# A nanobody against a Phaeodactylibacter DUF4625 protein

The target was a DUF4625 domain-containing protein from Phaeodactylibacter.

Target sequence: MKKWIWALPMASLFLSSCSSRDAQLDVEAPNIKIMSPAPNSLYPTGTALPVDVVFDENLGLHTYFIWLVSLEDNMPYLVDKQHLHTLNLEVSLDFSLDGMAPGPYELLVEADDHDNNKTKATVPVRIE

Starting nanobody, numbered sequentially along the chain: QVQLVESGGGLVQPGGSLRLSCAASGFTLSDSEVNWYRQVPGQGLEWVTSIIKDGVRGYADSVKGRFTVSRDNPKSTVSLQMNSLKPEDTGVYYCMAEDPDSLFVVHWGQGTQVTVSS

A model of the two together, with the target as the first chain:
Amino acid sequence: MKKWIWALPMASLFLSSCSSRDAQLDVEAPNIKIMSPAPNSLYPTGTALPVDVVFDENLGLHTYFIWLVSLEDNMPYLVDKQHLHTLNLEVSLDFSLDGMAPGPYELLVEADDHDNNKTKATVPVRIE
Amino acid sequence: QVQLVESGGGLVQPGGSLRLSCAASGFTLSDSEVNWYRQVPGQGLEWVTSIIKDGVRGYADSVKGRFTVSRDNPKSTVSLQMNSLKPEDTGVYYCMAEDPDSLFVVHWGQGTQVTVSS
């Protein structure tokens, strides 16, 4: 028991790895974390898709676009966009799936900084 | 009515060049960020390049040094010069512009096919 408890602090070296990851995030690649939807999640047609996205502020964020892209015909649907000057780093909204065909989709999140460095993050989603 | 129309696509051999054009009508192009996207078969939508209001240009890493975007505001056109083309550049190229008068409206062109093949 005491050795097992002592091993838990050694598992906290995970924070050192996270710090190394954070140190690898630089001005070239804005950090985007898609909190919702979950990868490969399933949503019925006519419901709402919860979209929660976090952007890393230390990249000097200028603009973001959030798209829902049909993987069958590559049609992009605009979920949200903003030109940022003083906005929050977290976007939280519900996107209506009314009129969207069933099938595989991809949530595409794009962000750029004031130097036109652009990055993206994607999550697969299925609409049924 | 607002329209964006792409032109200049075609078949070209690897190492060749193409110049795409995006012509705008029905709004003031000088007030818009203009973006080029492509849809590569089996890979979905990919951002290629942007030219923003102040003329600052951005490029995807995969095209930096080979592609050049430019804008002619009096003619309401944006051009994409594509040099040293590769088979992986094959796809449908779209221009997109944000509506200068509406924060949540974007306009897409119909696309132009670029095929890079021996």
């Amino acid at each position: 028991m005491k050795k097992w408890i002592w091993a838990l602090p050694m598992a906290s070296l995970f924070l050192s790895s996270c710090s190394s990851r954070d140190a690898q995030l630089d001005v070239e690649a804005p950090n985007i974390k898609i909190m919702s939807p979950a990868p490969n999640s399933l949503y019925p047609t006519g419901t709402a898709l919860p979209v929660d996205v976090v952007f890393d502020e230390n990249l000097g964020l200028h603009t973001y676009f959030i798209w829902l892209v049909s993987l069958e015909d590559n049609m992009p649907y605009l979920v949200d966009k903003q030109h940022l000057h003083t906005l929050n780093l977290e976007v939280s909204l519900d996107f209506s799936l009314d009129g969207m065909a069933p099938g595989p989709y991809e949530l595409l999140v794009e962000a750029d900084d004031h130097d036109n460095n652009k990055t993206k993050a994607t999550v697969p989603v299925r609409i049924e | 009515q607002v329209q964006l129309v792409e032109s200049g696509g075609g078949l070209v051999q690897p190492g060749g060049s193409l110049r795409l054009s995006c012509a705008a009508s029905g709004f003031t192009l000088s007030d818009s960020e203009v973006n080029w996207y492509r849809q590569v078969p089996g890979q979905g939508l990919e951002w290629v390049t942007s030219i923003i209001k102040d003329g600052v240009r951005g490029y995807a890493d995969s095209v930096k040094g080979r592609f050049t975007v430019s804008r002619d505001n009096p003619k309401s056109t944006v051009s994409l010069q594509m040099n040293s083309l590769k088979p992986e550049d094959t796809g449908v190229y779209y221009c997109m512009a944000e509506d200068p008068d509406s924060l949540f409206v974007v306009h897409w062109g119909q696309g132009t096919q670029v095929t890079v093949s021996s």

Nothing was measured at the bench; all structures and effects on binding were computed.

## CDR1 and target H62 and H83

For the first candidate, carrying binder swaps E33->Y/G58->Q in CDR1 and CDR2, predicted binding deteriorated. Neither it nor the starting design could be placed reliably on the target, so contacts offered no explanation. The starting design remained the reference, the best design so far.

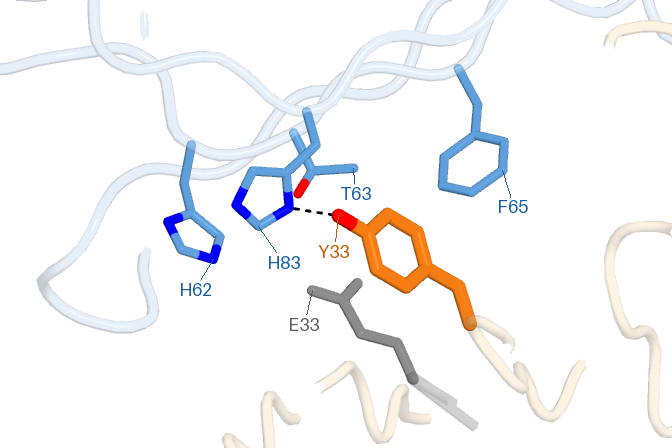
E33->Y near target H62, T63, F65 and H83, with the old side chain gray, the new one orange and target residues blue. These views use one predicted model apiece and draw its polar contacts as dashes; some don't hold up in repeat predictions, and the text doesn't count them.

With E33->D/S102->A, the binder was predicted to hold the target more firmly. A defined pose emerged, in which the shorter acid D33 grazed target H62 and H83, while A102 in CDR3 made no lasting contact. Such light contacts did not reveal which swap helped. Both were carried into the new reference.

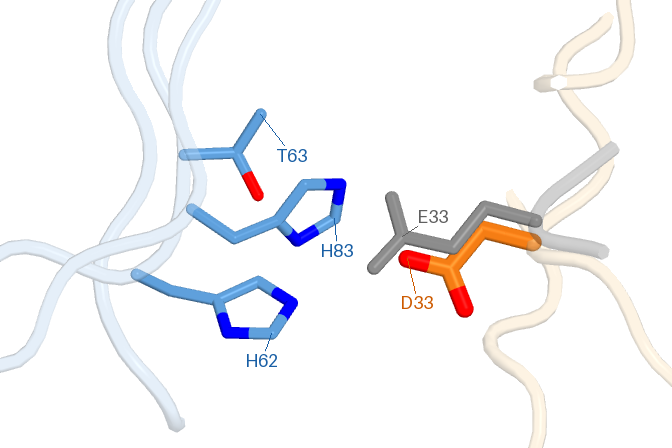
E33->D beside target H62, T63 and H83.

## Around target K81, N116 and K118

Against the target, the CDR3 swaps E98->G/F104->L made for a far worse binder in the model. E98 had formed a salt bridge with target K81, hydrogen-bonded to H83 and rested against F65 and H83, while binder F104 had leaned on target Q82. The candidate had no reliable pose and was dropped. Glycine could supply none of those side-chain interactions, a plausible cause, though L104 may have contributed.

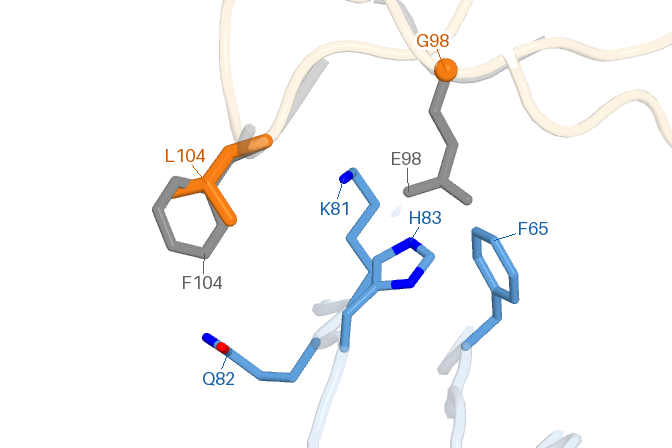
E98->G/F104->L laid onto the earlier pose, with target F65, K81, Q82 and H83.

The N35->Q/R57->A candidate was expected to associate more readily than the reference, and replaced it. In CDR1, N35 had only brushed target K118, whereas Q35 hydrogen-bonded to it, presumably because an extra methylene brought the amide within reach. In CDR2, position 57 grazed target N116 before and after. The new bond was the visible gain, but removing the arginine may also have helped.

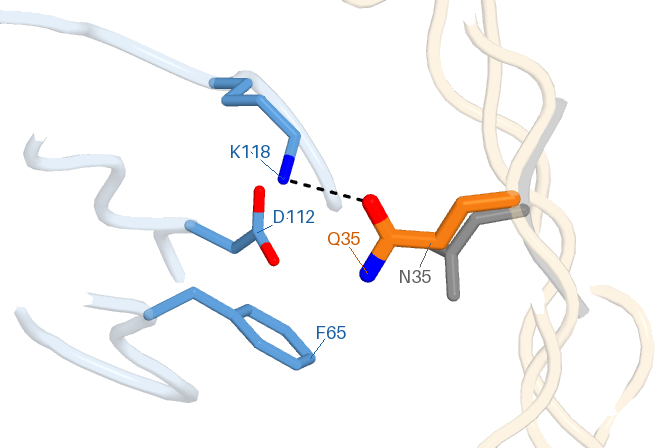
N35->Q with target F65, D112 and K118.

When I52->W/D99->Y was introduced into the reference, predicted binding declined sharply. I52 in CDR2 had only skimmed target N116, and D99 in CDR3 had no persistent partner, yet the candidate lost its defined pose. The old contacts did not explain the drop, and the pair was set aside.

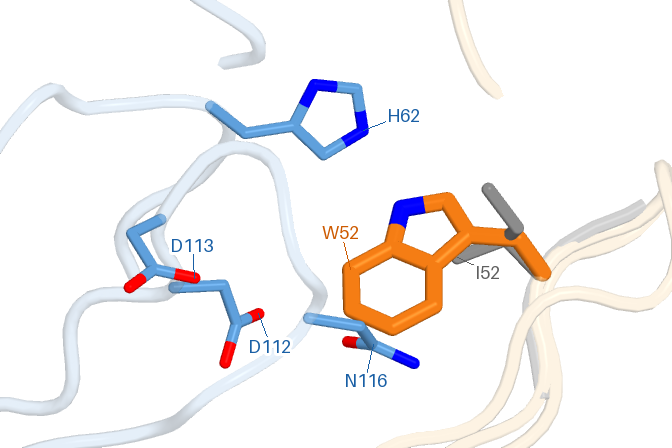
I52->W laid onto the earlier pose, with target H62, D112, D113 and N116.

For the D33->E/A57->R candidate, which restored two starting residues, computed binding deteriorated. D33 had lightly touched target H83; E33 packed against it and hydrogen-bonded to target H62. R57 grazed target N116 as alanine had, but binder S50 and V56 lost their backbone hydrogen bonds to N116. That loss may have outweighed the local gain, and the reference stood.

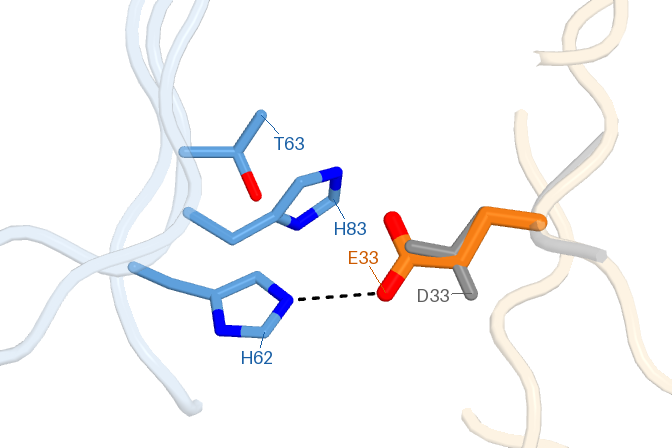
D33->E beside target H62, T63 and H83.

## CDR3 position 98 and target F65, K81 and H83

With I52->W/E98->D, the binder was predicted to hold the target far less firmly. A large ring replaced the isoleucine near target N116, and the acid lying against target F65, K81 and H83 was shortened. No dependable pose remained to show which change was responsible, and the candidate was dropped.

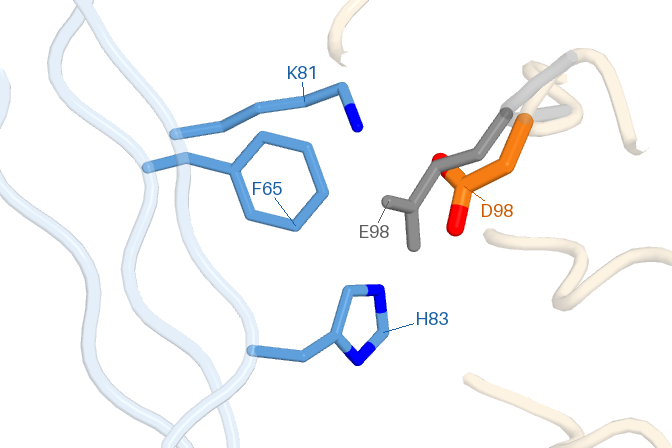
E98->D laid onto the earlier pose, with target F65, K81 and H83.

The swaps A57->Q/E98->T made for a far worse predicted binder, again without a settled pose. A57 had contributed only a glancing contact with target N116. The likelier cost lay at binder position 98, where a short, neutral threonine could not form the salt bridge to target K81. Neither swap was kept.

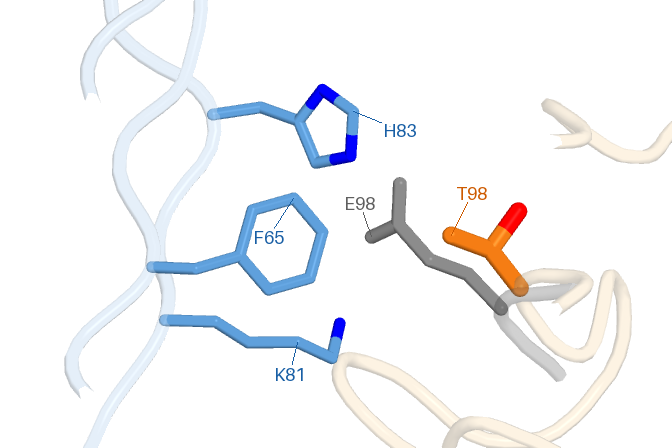
E98->T superimposed on the earlier pose, near target F65, K81 and H83.

The I52->F/E98->I candidate was expected to associate less readily than the reference, and was discarded. It adopted a different pose, with F52 against target M75, where I52 had been near N116. I98 found no steady partner, suggesting that a hydrophobic side chain could not stand in for the acid at target F65, K81 and H83.

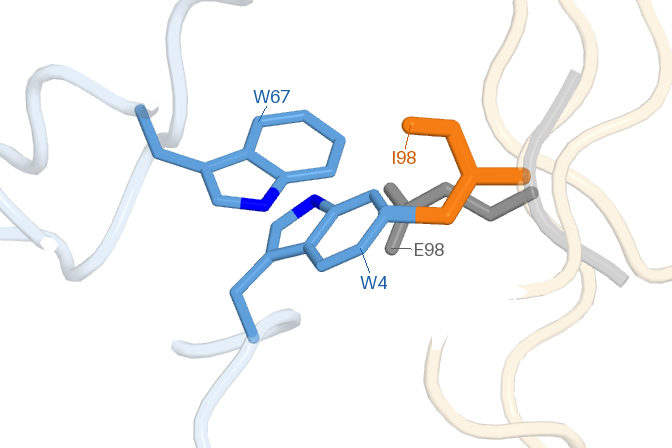
E98->I with the old binder laid onto the new pose, near target W4 and W67.

When M96->W/E98->Q was introduced into CDR3, modelled binding declined steeply, leaving the reference unchanged. The pose shifted: M96 had lain against target F65 and W67, but W96 met only W67, and Q98 made no lasting contact. Glutamine is about the size of glutamate but uncharged, which pointed to a role for the charge, although the bulky tryptophan could also have displaced the binder.

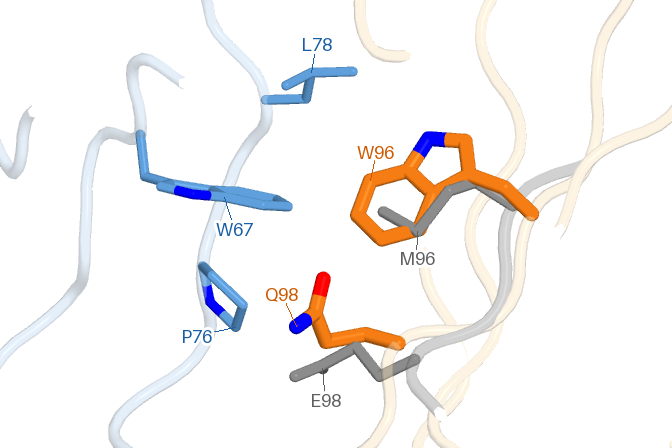
M96->W/E98->Q with the old binder laid onto the new pose, near target W67, P76 and L78.

## The binder loops along target K81 to H83 and N116

For the D33->R/A57->S candidate, predicted binding deteriorated severely, and it was dropped. The old residues had only brushed target H83 and N116, respectively, yet no reliable pose survived. A long cation may have fitted poorly where a small acid had sat beside the histidine.

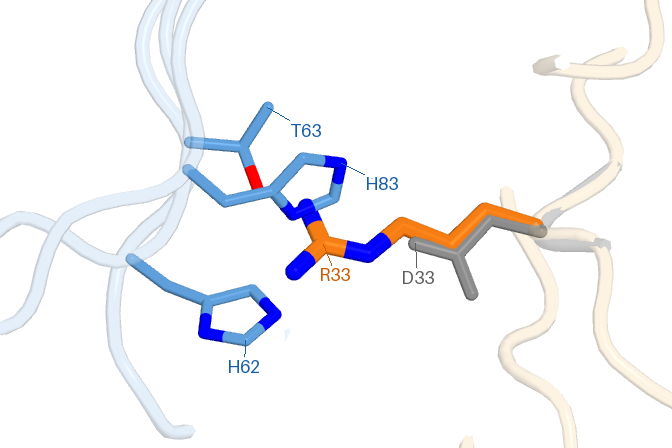
D33->R laid onto the earlier pose, with target H62, T63 and H83.

With D33->L/F104->Q, the modelled binder held the target far less firmly and could not be placed with confidence. The swaps removed both the acid near target H83 and the aromatic ring that had lain against target K81. Either loss could have mattered, and neither swap was kept.

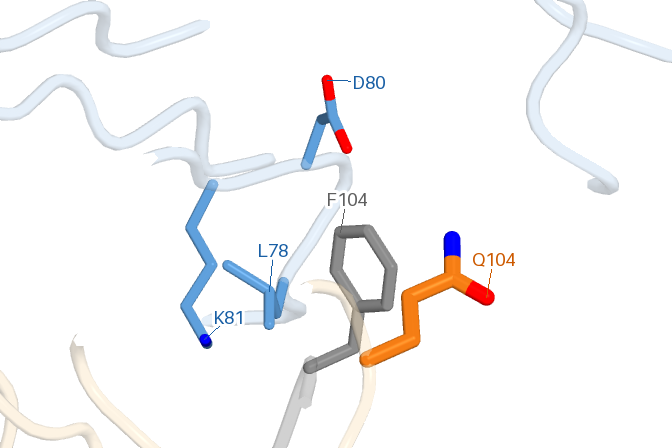
F104->Q with target L78, D80 and K81.

Against the target, E98->D/F104->Y made for a far worse binder in the prediction, and the reference stood. D98 kept its packing and salt bridge with target K81 but lost the contacts with F65 and H83. Y104 hydrogen-bonded to target Q82 in place of packing against K81. Keeping the charge was apparently not enough in this setting.

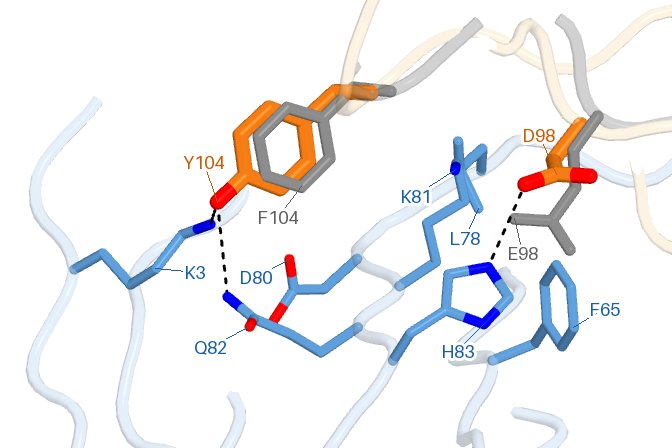
E98->D/F104->Y with target F65, L78, D80, K81, Q82 and H83.

The D33->K/V56->I candidate was expected to associate far less readily than the reference, and was discarded with no defined pose. V56 in CDR2 had made a backbone hydrogen bond to target N116, which isoleucine could in principle retain. Suspicion therefore fell more on the charge reversal near target H83, though it was not tested alone.

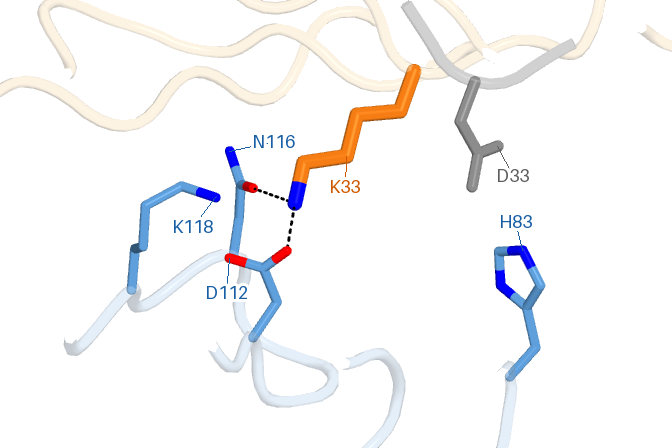
D33->K with target H83, D112, N116 and K118.

When A57->V/V105->P was introduced, computed binding declined sharply, and both swaps were dropped. V57 grazed target D115 as well as N116. In CDR3, P105 packed against target L78 and K81, where valine had scarcely reached K81, but binder F104 lost its own packing on that lysine. The rigid proline may have reshaped the loop at a cost its new contacts could not repay.

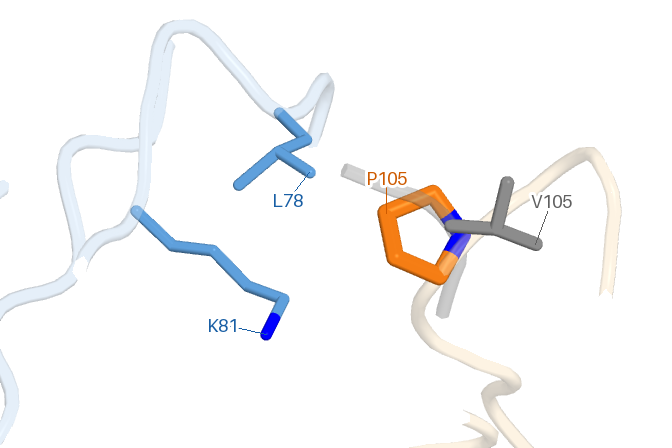
V105->P beside target L78 and K81.

## CDR2 near target H114, CDR3 near target K81

For the I52->W/L103->R candidate, predicted binding improved, and it became the reference. Where I52 had only skimmed target N116, the broad indole of W52 lay against target H62, D112, H114 and N116. In CDR3, R103 turned a faint contact with target K81 into a backbone hydrogen bond, while binder F104 lost its packing there. W52 had appeared in two much poorer candidates, so any benefit seemed to depend on the accompanying swap.

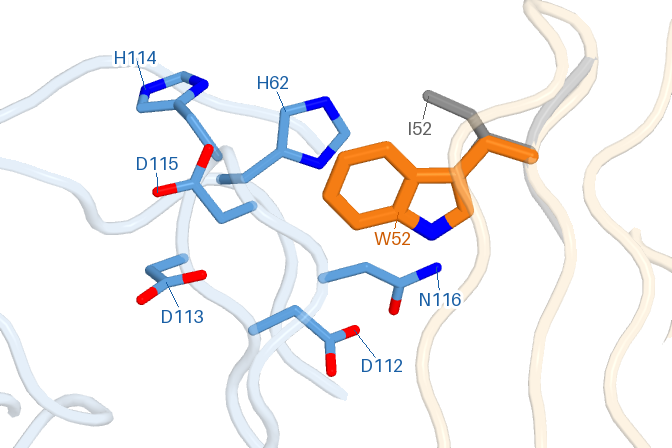
I52->W with target H62, D112, D113, H114, D115 and N116.

With S32->F/E98->D, the binder was predicted to hold the target more firmly, and both swaps were carried forward. Position 32 in CDR1 had no steady target contact before or after. D98 kept its packing on target F65 and K81 and the salt bridge, but let go of H83. Elsewhere, binder P100 settled against target H83 and binder Q35 against target F65, while binder D99 gained a backbone hydrogen bond to target K81 as R103 lost its own.

The shorter acid may have suited this setting because neighbours took up contacts around it. W52 and D98 had fared badly together before, so F32, R103 or both evidently changed what the loops could accommodate.

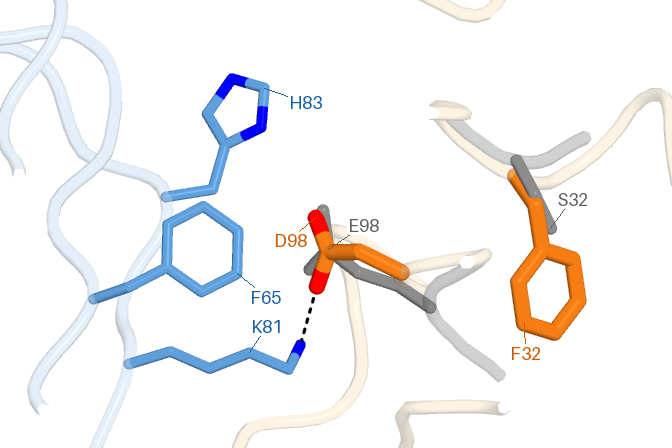
S32->F/E98->D with target F65, K81 and H83.

The CDR3 swaps D98->I/V106->T made for a far worse predicted binder, with no reliable pose, and were not kept. Isoleucine removed the charge paired with target K81, and threonine put a hydroxyl where V106 had nestled against target W67, L78 and K81. Either could have undermined the interface.

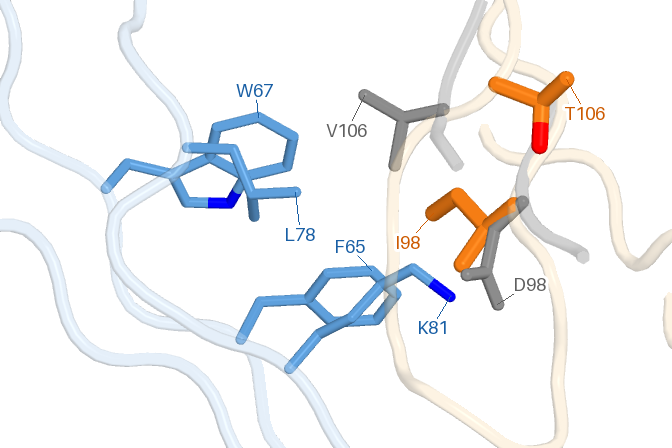
D98->I/V106->T laid onto the earlier pose, with target F65, W67, L78 and K81.

## The whole interface

The best design carried S32->F/E33->D/N35->Q/I52->W/R57->A/E98->D/S102->A/L103->R. It had a confidently modelled interface and was predicted to bind far better than the starting nanobody.

Final sequence: QVQLVESGGGLVQPGGSLRLSCAASGFTLSDFDVQWYRQVPGQGLEWVTSIWKDGVAGYADSVKGRFTVSRDNPKSTVSLQMNSLKPEDTGVYYCMADDPDARFVVHWGQGTQVTVSS

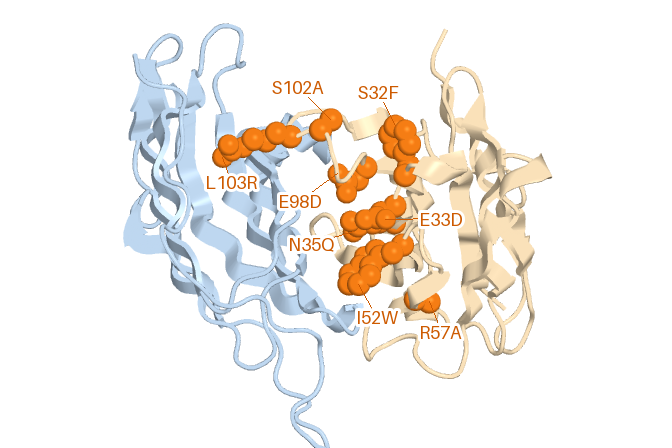
The final complex, with the target pale blue, the binder pale orange and side chains that differ from the start as orange spheres.

The predictions favored a CDR3 built around target K81, with an acid at binder position 98 forming a salt bridge to it and resting on target F65. Whether glutamate or aspartate served better depended on the surrounding residues. In the final model, binder D99 and A102 added backbone hydrogen bonds to that lysine, and binder R103 paired with target D80. Hydrophobic binder residues M96 and V106, with framework L45 and W108, covered the target patch of F65, W67, P76 and L78. Framework Y37 and Q39 hydrogen-bonded to target E110 and N74, respectively, though no framework position was varied.

In the other loops, the favored binder had a small acid at 33, a glutamine at 35 reaching target K118, and alanine at 57. A tryptophan at 52, favored only alongside R103, lay against target H62 and H114, and binder S50 and V56 kept their backbone bonds to target N116.

The predictions disfavored candidates with a neutral residue at 98, a larger or positive residue at 33, a replacement for F104, proline at 105 or threonine at 106. Because every swap came paired with another, these were preferences among combinations, and a residue from a poor candidate could still be useful in different company.